A binder for this site faces a mixed chemical problem: it must cover greasy leucines on a largely helical surface while satisfying the acidic and amide side chains beside them. The target is a DUF2285 domain-containing protein from Sandaracinobacter neustonicus, and the binder is a nanobody. All structures and binding outcomes here are computed predictions, not measurements.

Target sequence: MVESSPVTLDEPPAAEAITAYDHAHLTLYLQLLDFAQCGGDWQQGVREIFEADPTIDPERSRHVYEAHLARARWISEKGYRGLVSGS

Starting nanobody: EVQLVESGGGLVQPGGSLRLSCAASDYTISGNPMGWYRQAPGKGREFVAAISYSGNTIYADSVKGRFTISRDNSKNTVYLQMNSLRAEDTAVYYCAAGRYGRRLTYYWGQGTQVTVSS

Predicted starting complex, target first:
Amino acid sequence: MVESSPVTLDEPPAAEAITAYDHAHLTLYLQLLDFAQCGGDWQQGVREIFEADPTIDPERSRHVYEAHLARARWISEKGYRGLVSGS
Amino acid sequence: EVQLVESGGGLVQPGGSLRLSCAASDYTISGNPMGWYRQAPGKGREFVAAISYSGNTIYADSVKGRFTISRDNSKNTVYLQMNSLRAEDTAVYYCAAGRYGRRLTYYWGQGTQVTVSS
């Protein structure tokens, strides 16, 4: 329940299309893509992007980070195939 | 107050192209994600494309390979190049401005009509 951000699950729902969850988390996905592109570390990503302490439950925190990054990449790569300047 | 102003809509034949622009005022697009949504008559708003501040993009499946979102931070403007237009692309197209930590649809423009018809 969120006045400032949507509810975040441990894993985005797995689907072949953009889901309602994905739609609510597009800014998160875009932020993760930029962060990973710059070589960001998962612990720093949990801290800065998910605003959580990665030392409290590191296995879960890492999973959350990696699952959302993987979903963001999958969604982005689907668009990326449609490359560029009209094809 | 924040304003997003879309332009570039119009009537075009199937297979044609249009380029939409969205100029922002009182909102700096550099450092923020931007997106395009559309709404056909009798339907809800549907996601079209989004772009991160670094240029990473996400597209709806229905427009992949045909539409390209881009940004020019120096002009505080985001674009949507639409190629190979189909009748199904007919809709009002809305620019959306996001904030990280919030939804991509934090601010909306007024919309520009795109009509694809033979």

Numbering runs sequentially along each chain, without an antibody scheme. Mutations are always in the binder, and each round starts from the running best.

Q: N56 in CDR2 hydrogen-bonds to target D34 and Q37, while Y100 in CDR3 rests on target T27, L30 and Q31. True or false: N56D with Y100F would outperform the starting design.

A: False; predicted binding is far worse, with no reliable pose. An aspartate may repel target D34, though the two mutations cannot be separated.

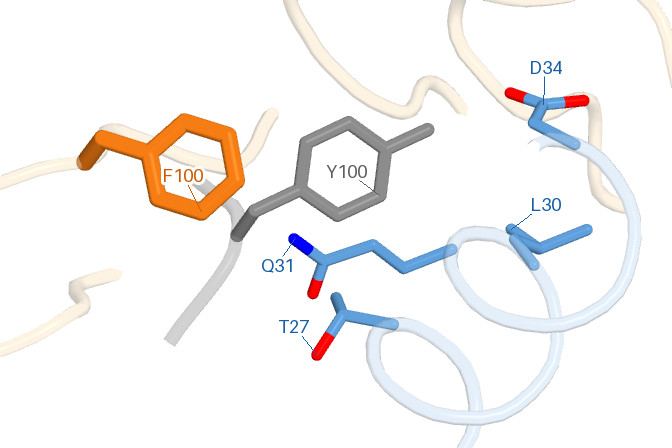
Y100F overlaid on the earlier pose near target T27, L30, Q31 and D34, with the old side chain gray, the new orange and target residues blue. Each close-up shows one of several predicted models, with close polar atoms joined by dashes; a bond that most other predictions lack is treated as absent in the text.

Q: Y59 in CDR2 only grazes target I18. Does Y59I damage the interface?

A: No, binding likely holds, but the mutation is not kept. I59 grazes target Y80, and new backbone bonds to target D34 may offset a lost salt bridge between binder D61 and target K78.

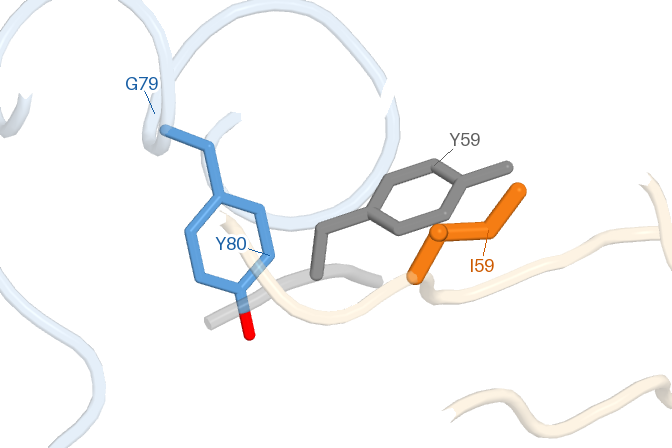
Y59I near target G79 and Y80.

Q: Y53 in CDR2 lies against target D34. What does Y53S do to affinity?

A: It raises predicted affinity and becomes the running best. The pose shifts, and target D34 gains hydrogen bonds from the new hydroxyl and the backbones of binder S53 and S54. Removing the ring probably lets the loop settle around the carboxylate.

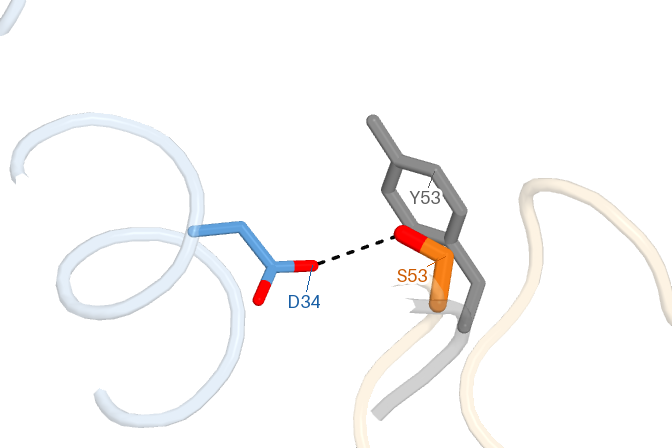
Y53S beside target D34.

Q: Binder S53 and S54 both bond to target D34. Which way does affinity move with S53E and S54G?

A: Predicted affinity stays about level, and neither is kept. The hydroxyl bond disappears while both backbone bonds survive, suggesting that the backbone matters more here.

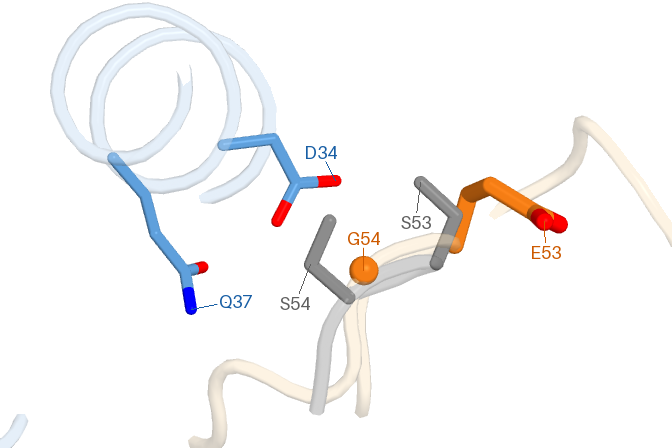
S53E and S54G near target D34 and Q37.

Q: G101 in CDR3 brushes target Q31. Is binding lost with G101S?

A: Yes, predicted binding declines. S101 finds no lasting contact, and the loop may miss glycine's flexibility.

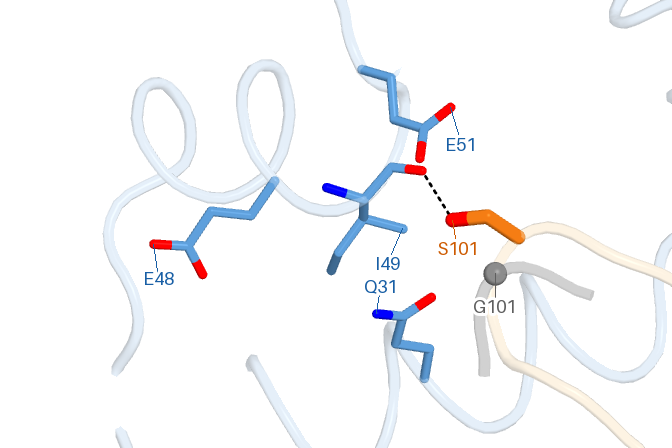
G101S near target Q31, E48, I49 and E51.

Q: In CDR2, S54 contacts target D34, and the T57 backbone bonds to target S76. Do S54Y and T57N cost any binding?

A: No cost is predicted, and the running best stands. Both backbone bonds persist. Y54 also reaches target Q37 and C38, while binder S53 loses its side-chain bond to target D34.

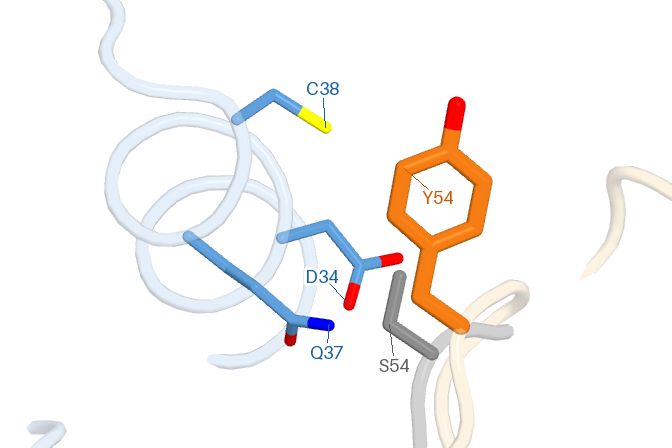
S54Y near target D34, Q37 and C38.

Q: S52 and N56 in CDR2 touch target L30 and L33 respectively, and both hydrogen-bond to target D34. True or false: S52W with N56D would outperform the running best.

A: False; it is predicted to underperform badly, and no dependable pose emerges. Tryptophan may crowd the helix, aspartate may repel its acid, or both.

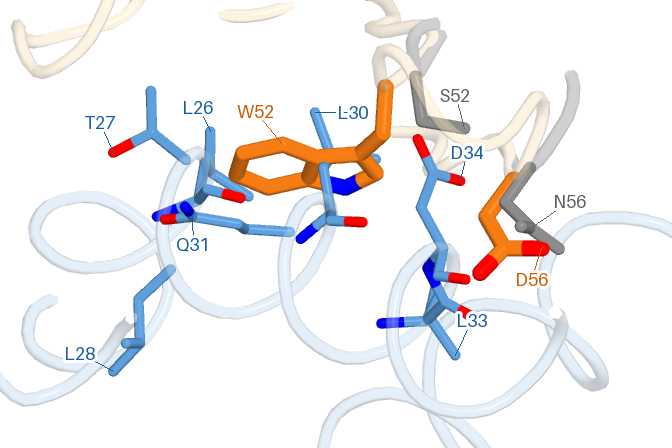
S52W and N56D overlaid on the earlier pose near target L30, L33 and D34.

Q: Binder T57 bonds to target S76; binder Y100 covers target L30 and Q31 and now bonds to D34. Do T57S and Y100R damage the interface?

A: Yes, binding likely suffers. The pose shifts, S57 only skims target S76, R100 has no stable partner, and binder I58 leaves target L26. Either mutation could be responsible.

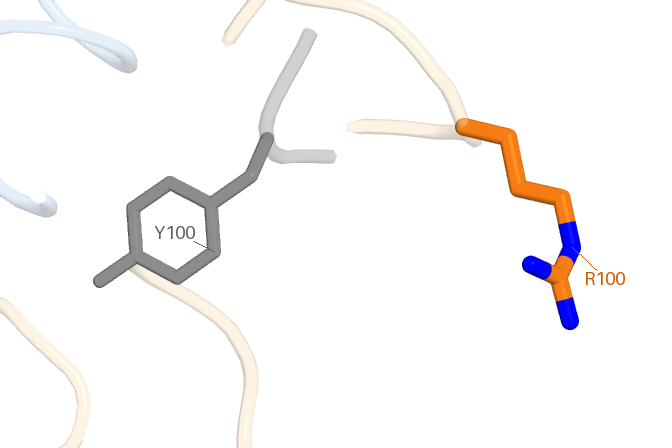
Y100R, with the old binder overlaid on the new pose.

Q: I51 in CDR2 grazes target L30, and binder T57 bonds to target S76. What do I51Y and T57M do to affinity?

A: They lower predicted affinity sharply, leaving no trustworthy pose. Position 51 usually faces a nanobody's core, so tyrosine might distort the loop, although its effect is not isolated.

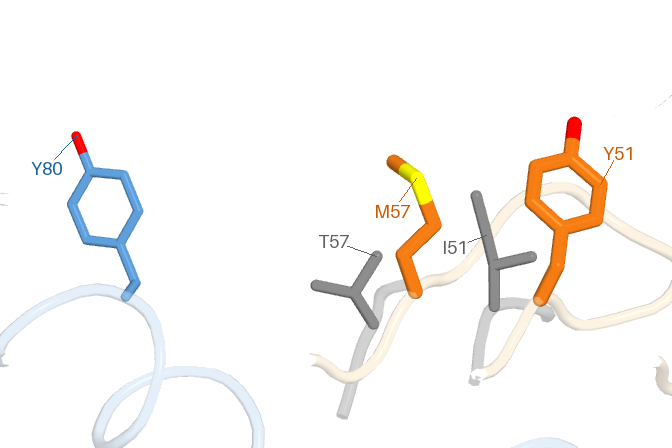
I51Y and T57M, with target Y80.

Q: Binder Y100 contacts target L30, Q31 and D34. Which way does affinity move with Y100L alone?

A: Downward, in the prediction. L100 makes no lasting contact, although binder L104 gains a backbone bond to target T27. Hydrophobicity alone apparently cannot replace tyrosine's reach, flat ring and hydroxyl.

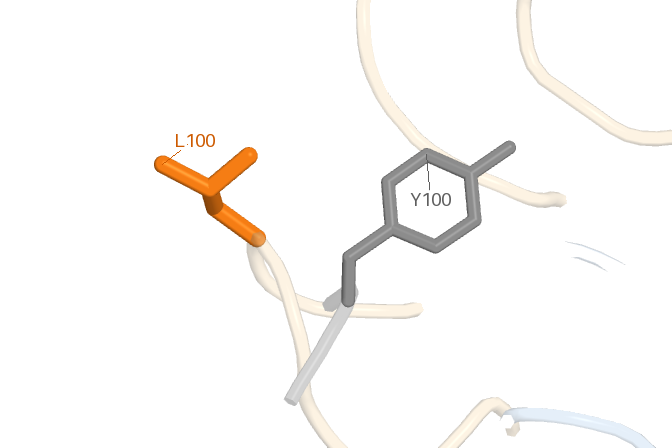
Y100L, with the old binder overlaid on the new pose.

Q: P33 in CDR1 lightly touches target T27 and L30. Is binding lost with P33H?

A: Yes, modelled binding declines. H33 settles on target L30 and Q31, while binder Y100 loses those contacts and its bond to target D34. Histidine seems to displace a more useful neighbor.

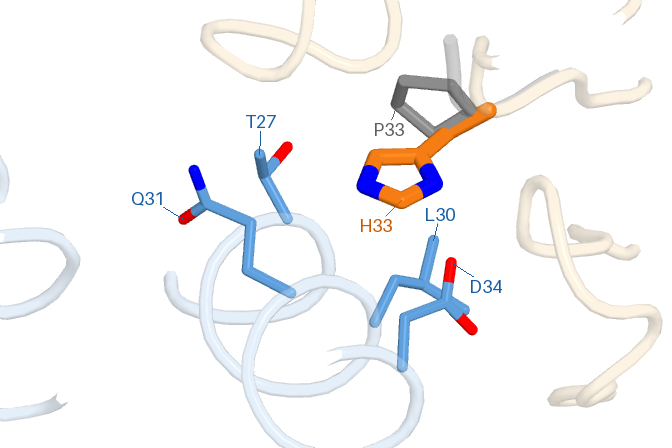
P33H near target T27, L30, Q31 and D34.

Q: Binder Y59 still just brushes target I18. Does Y59V cost any binding?

A: Yes, predicted binding weakens. V59 brushes the same residue, so the contacts do not explain the loss.

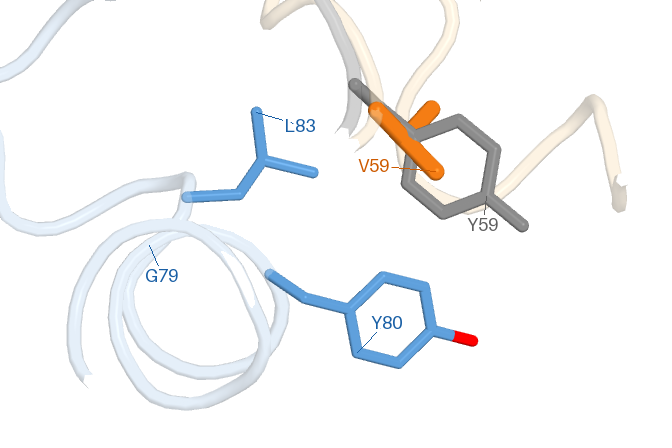
Y59V near target G79, Y80 and L83.

Q: Binder S54 and T57 make backbone bonds to target D34 and S76 respectively. True or false: S54L with T57V would outperform the running best.

A: True; predicted binding improves, and both carry forward. The backbone bonds remain, and binder Y100 regains contact with target T27. The mutated residues keep the same partners, leaving the cause unclear.

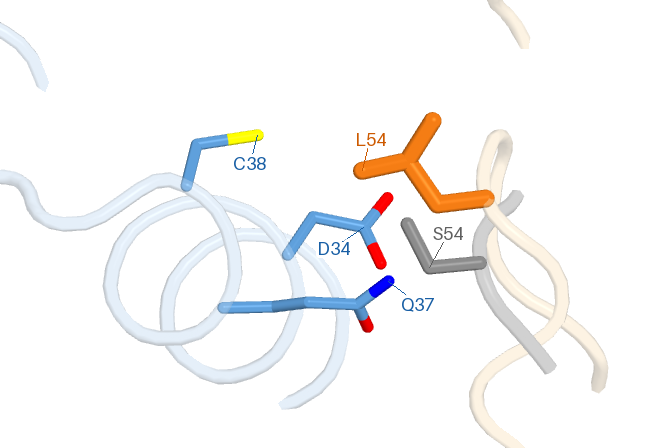
S54L near target D34, Q37 and C38.

Q: Binder S53 now holds target D34 through its backbone alone. Does S53P damage the interface?

A: No, binding likely holds, though serine stays. Proline has no backbone NH and loses that bond; neighboring bonds to target D34 may suffice.

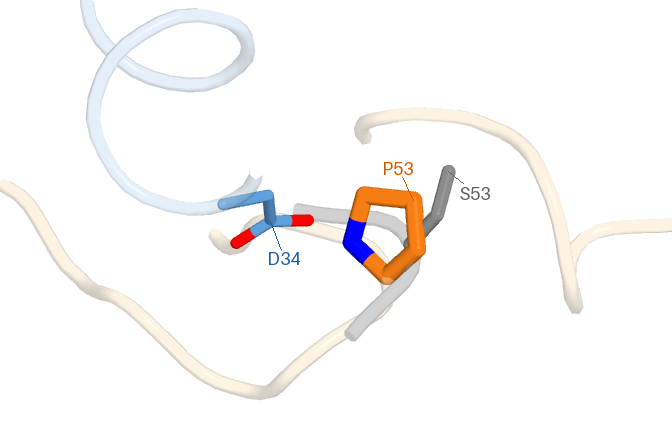
S53P beside target D34.

Q: Binder N56 touches target L33 and bonds to D34 and Q37; binder Y100 covers target T27, L30 and Q31. What do N56K and Y100L do to affinity?

A: They lower computed affinity greatly. In a shifted pose, K56 loses the bond to target D34, and L100 retains only target Q31. New contacts from binder R102 to target S5 and E51 apparently cannot compensate.

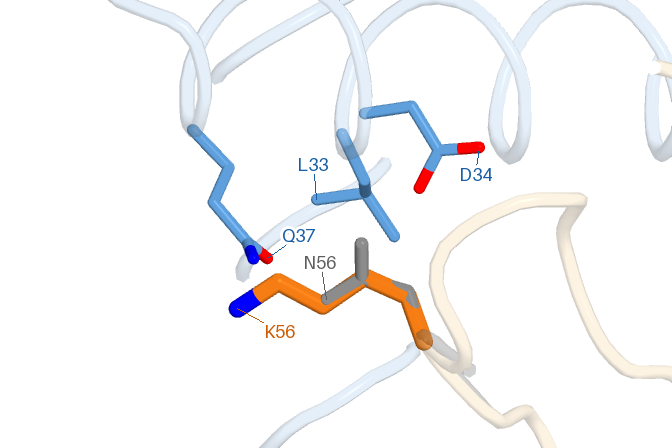
N56K near target L33, D34 and Q37.

Q: Binder S53 bonds to target D34, and binder Y59 skims target I18. Which way does affinity move with S53D and Y59Q?

A: Predicted affinity barely moves, and neither is kept. Both contacts persist. An acid is probably tolerated at 53 because the bond comes from the backbone.

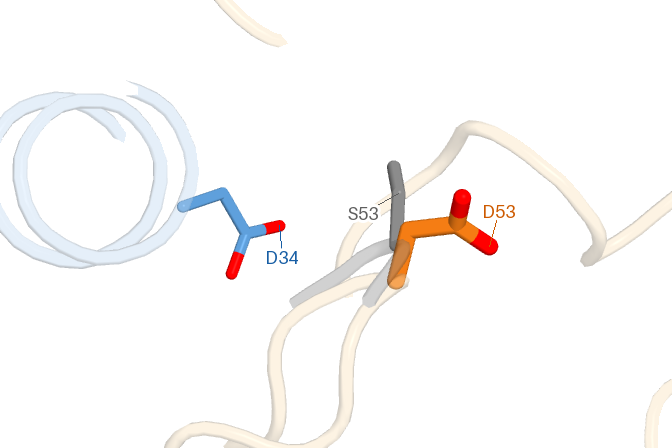
S53D beside target D34.

Q: A50 in CDR2 scarcely reaches target L30, and binder G101 brushes target Q31. Is binding lost with A50V and G101S?

A: No, predicted binding improves, and both join the running best. V50 presses against target L26 and L30, S101 has no steady partner, and binder L104 gains a backbone bond to target T27. Since G101S alone hurt an earlier design, valine filling space beside the leucines is the likelier cause.

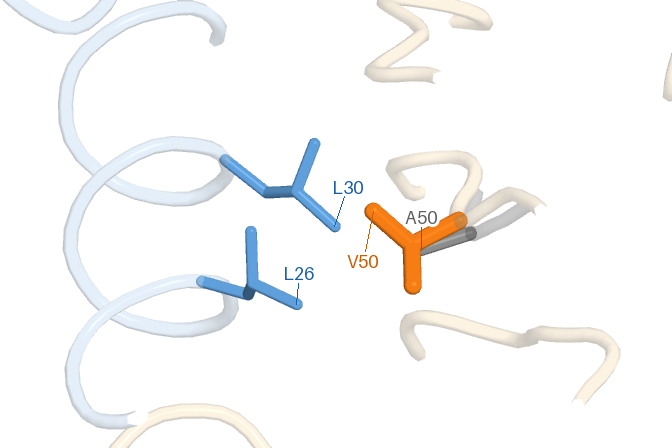
A50V near target L26 and L30.

Q: Binder S52 touches target L30 and, like binder S53, bonds to target D34. Do S52N and S53A cost any binding?

A: Yes, the predicted loss is large, with no credible pose. Position 53 has tolerated several residues, so suspicion falls on asparagine fitting poorly at 52.

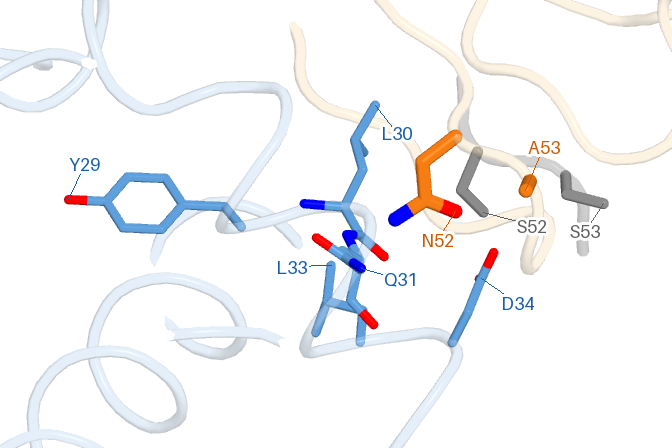
S52N and S53A overlaid on the earlier pose near target L30, L33 and D34.

Q: Binder S52 sits against target L30 and D34, while binder Y59 grazes target I18. True or false: S52R with Y59V would outperform the running best.

A: False; predicted binding is far worse, and the pose is unresolved. Arginine may be too large despite its complementary charge, though Y59V was also unfavorable alone.

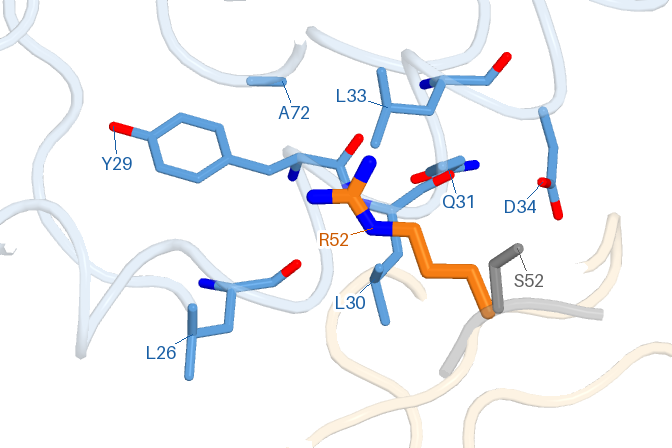
S52R overlaid on the earlier pose near target L26, Y29, L30, L33 and D34.

The overall best carries A50V, Y53S, S54L, T57V and G101S, and is predicted to bind far better than the start, with a confidently modelled interface.

Final sequence: EVQLVESGGGLVQPGGSLRLSCAASDYTISGNPMGWYRQAPGKGREFVAVISSLGNVIYADSVKGRFTISRDNSKNTVYLQMNSLRAEDTAVYYCAAGRYSRRLTYYWGQGTQVTVSS

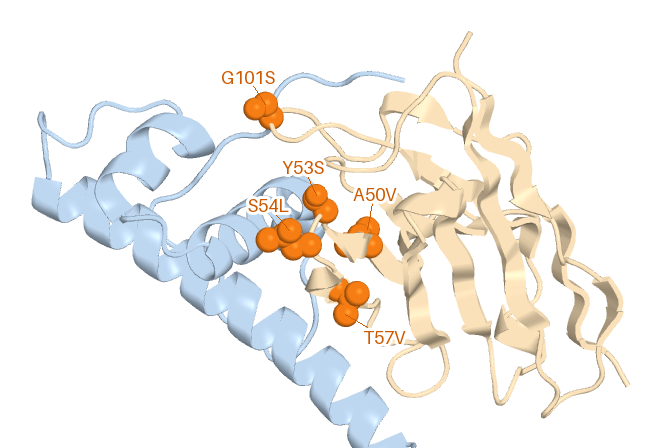
The final complex, with the target pale blue, the binder pale orange and the changed side chains as orange spheres.

The predictions favor hydrophobic cover for target L26 and L30, supplied by binder F47, V50 and I58, next to neutral hydrogen-bond donors around target D34. Those donors are a small serine at binder position 52, an asparagine at 56 that also reaches target Q37, and the backbone at 53 and 54. Tyrosine at 100 serves both needs, lying on target L30 and Q31 while bonding to D34.

Binder positions 53, 54 and 57 work largely through their backbones and allow more variety, with serine preferred to tyrosine at 53, and L54 and V57 favored as a pair. The predictions argue against replacing binder Y100, crowding it from position 33, or placing valine at 59. They also disfavor larger residues at 52, charges at 56 and I51Y with T57M, although those warnings rest on paired mutations.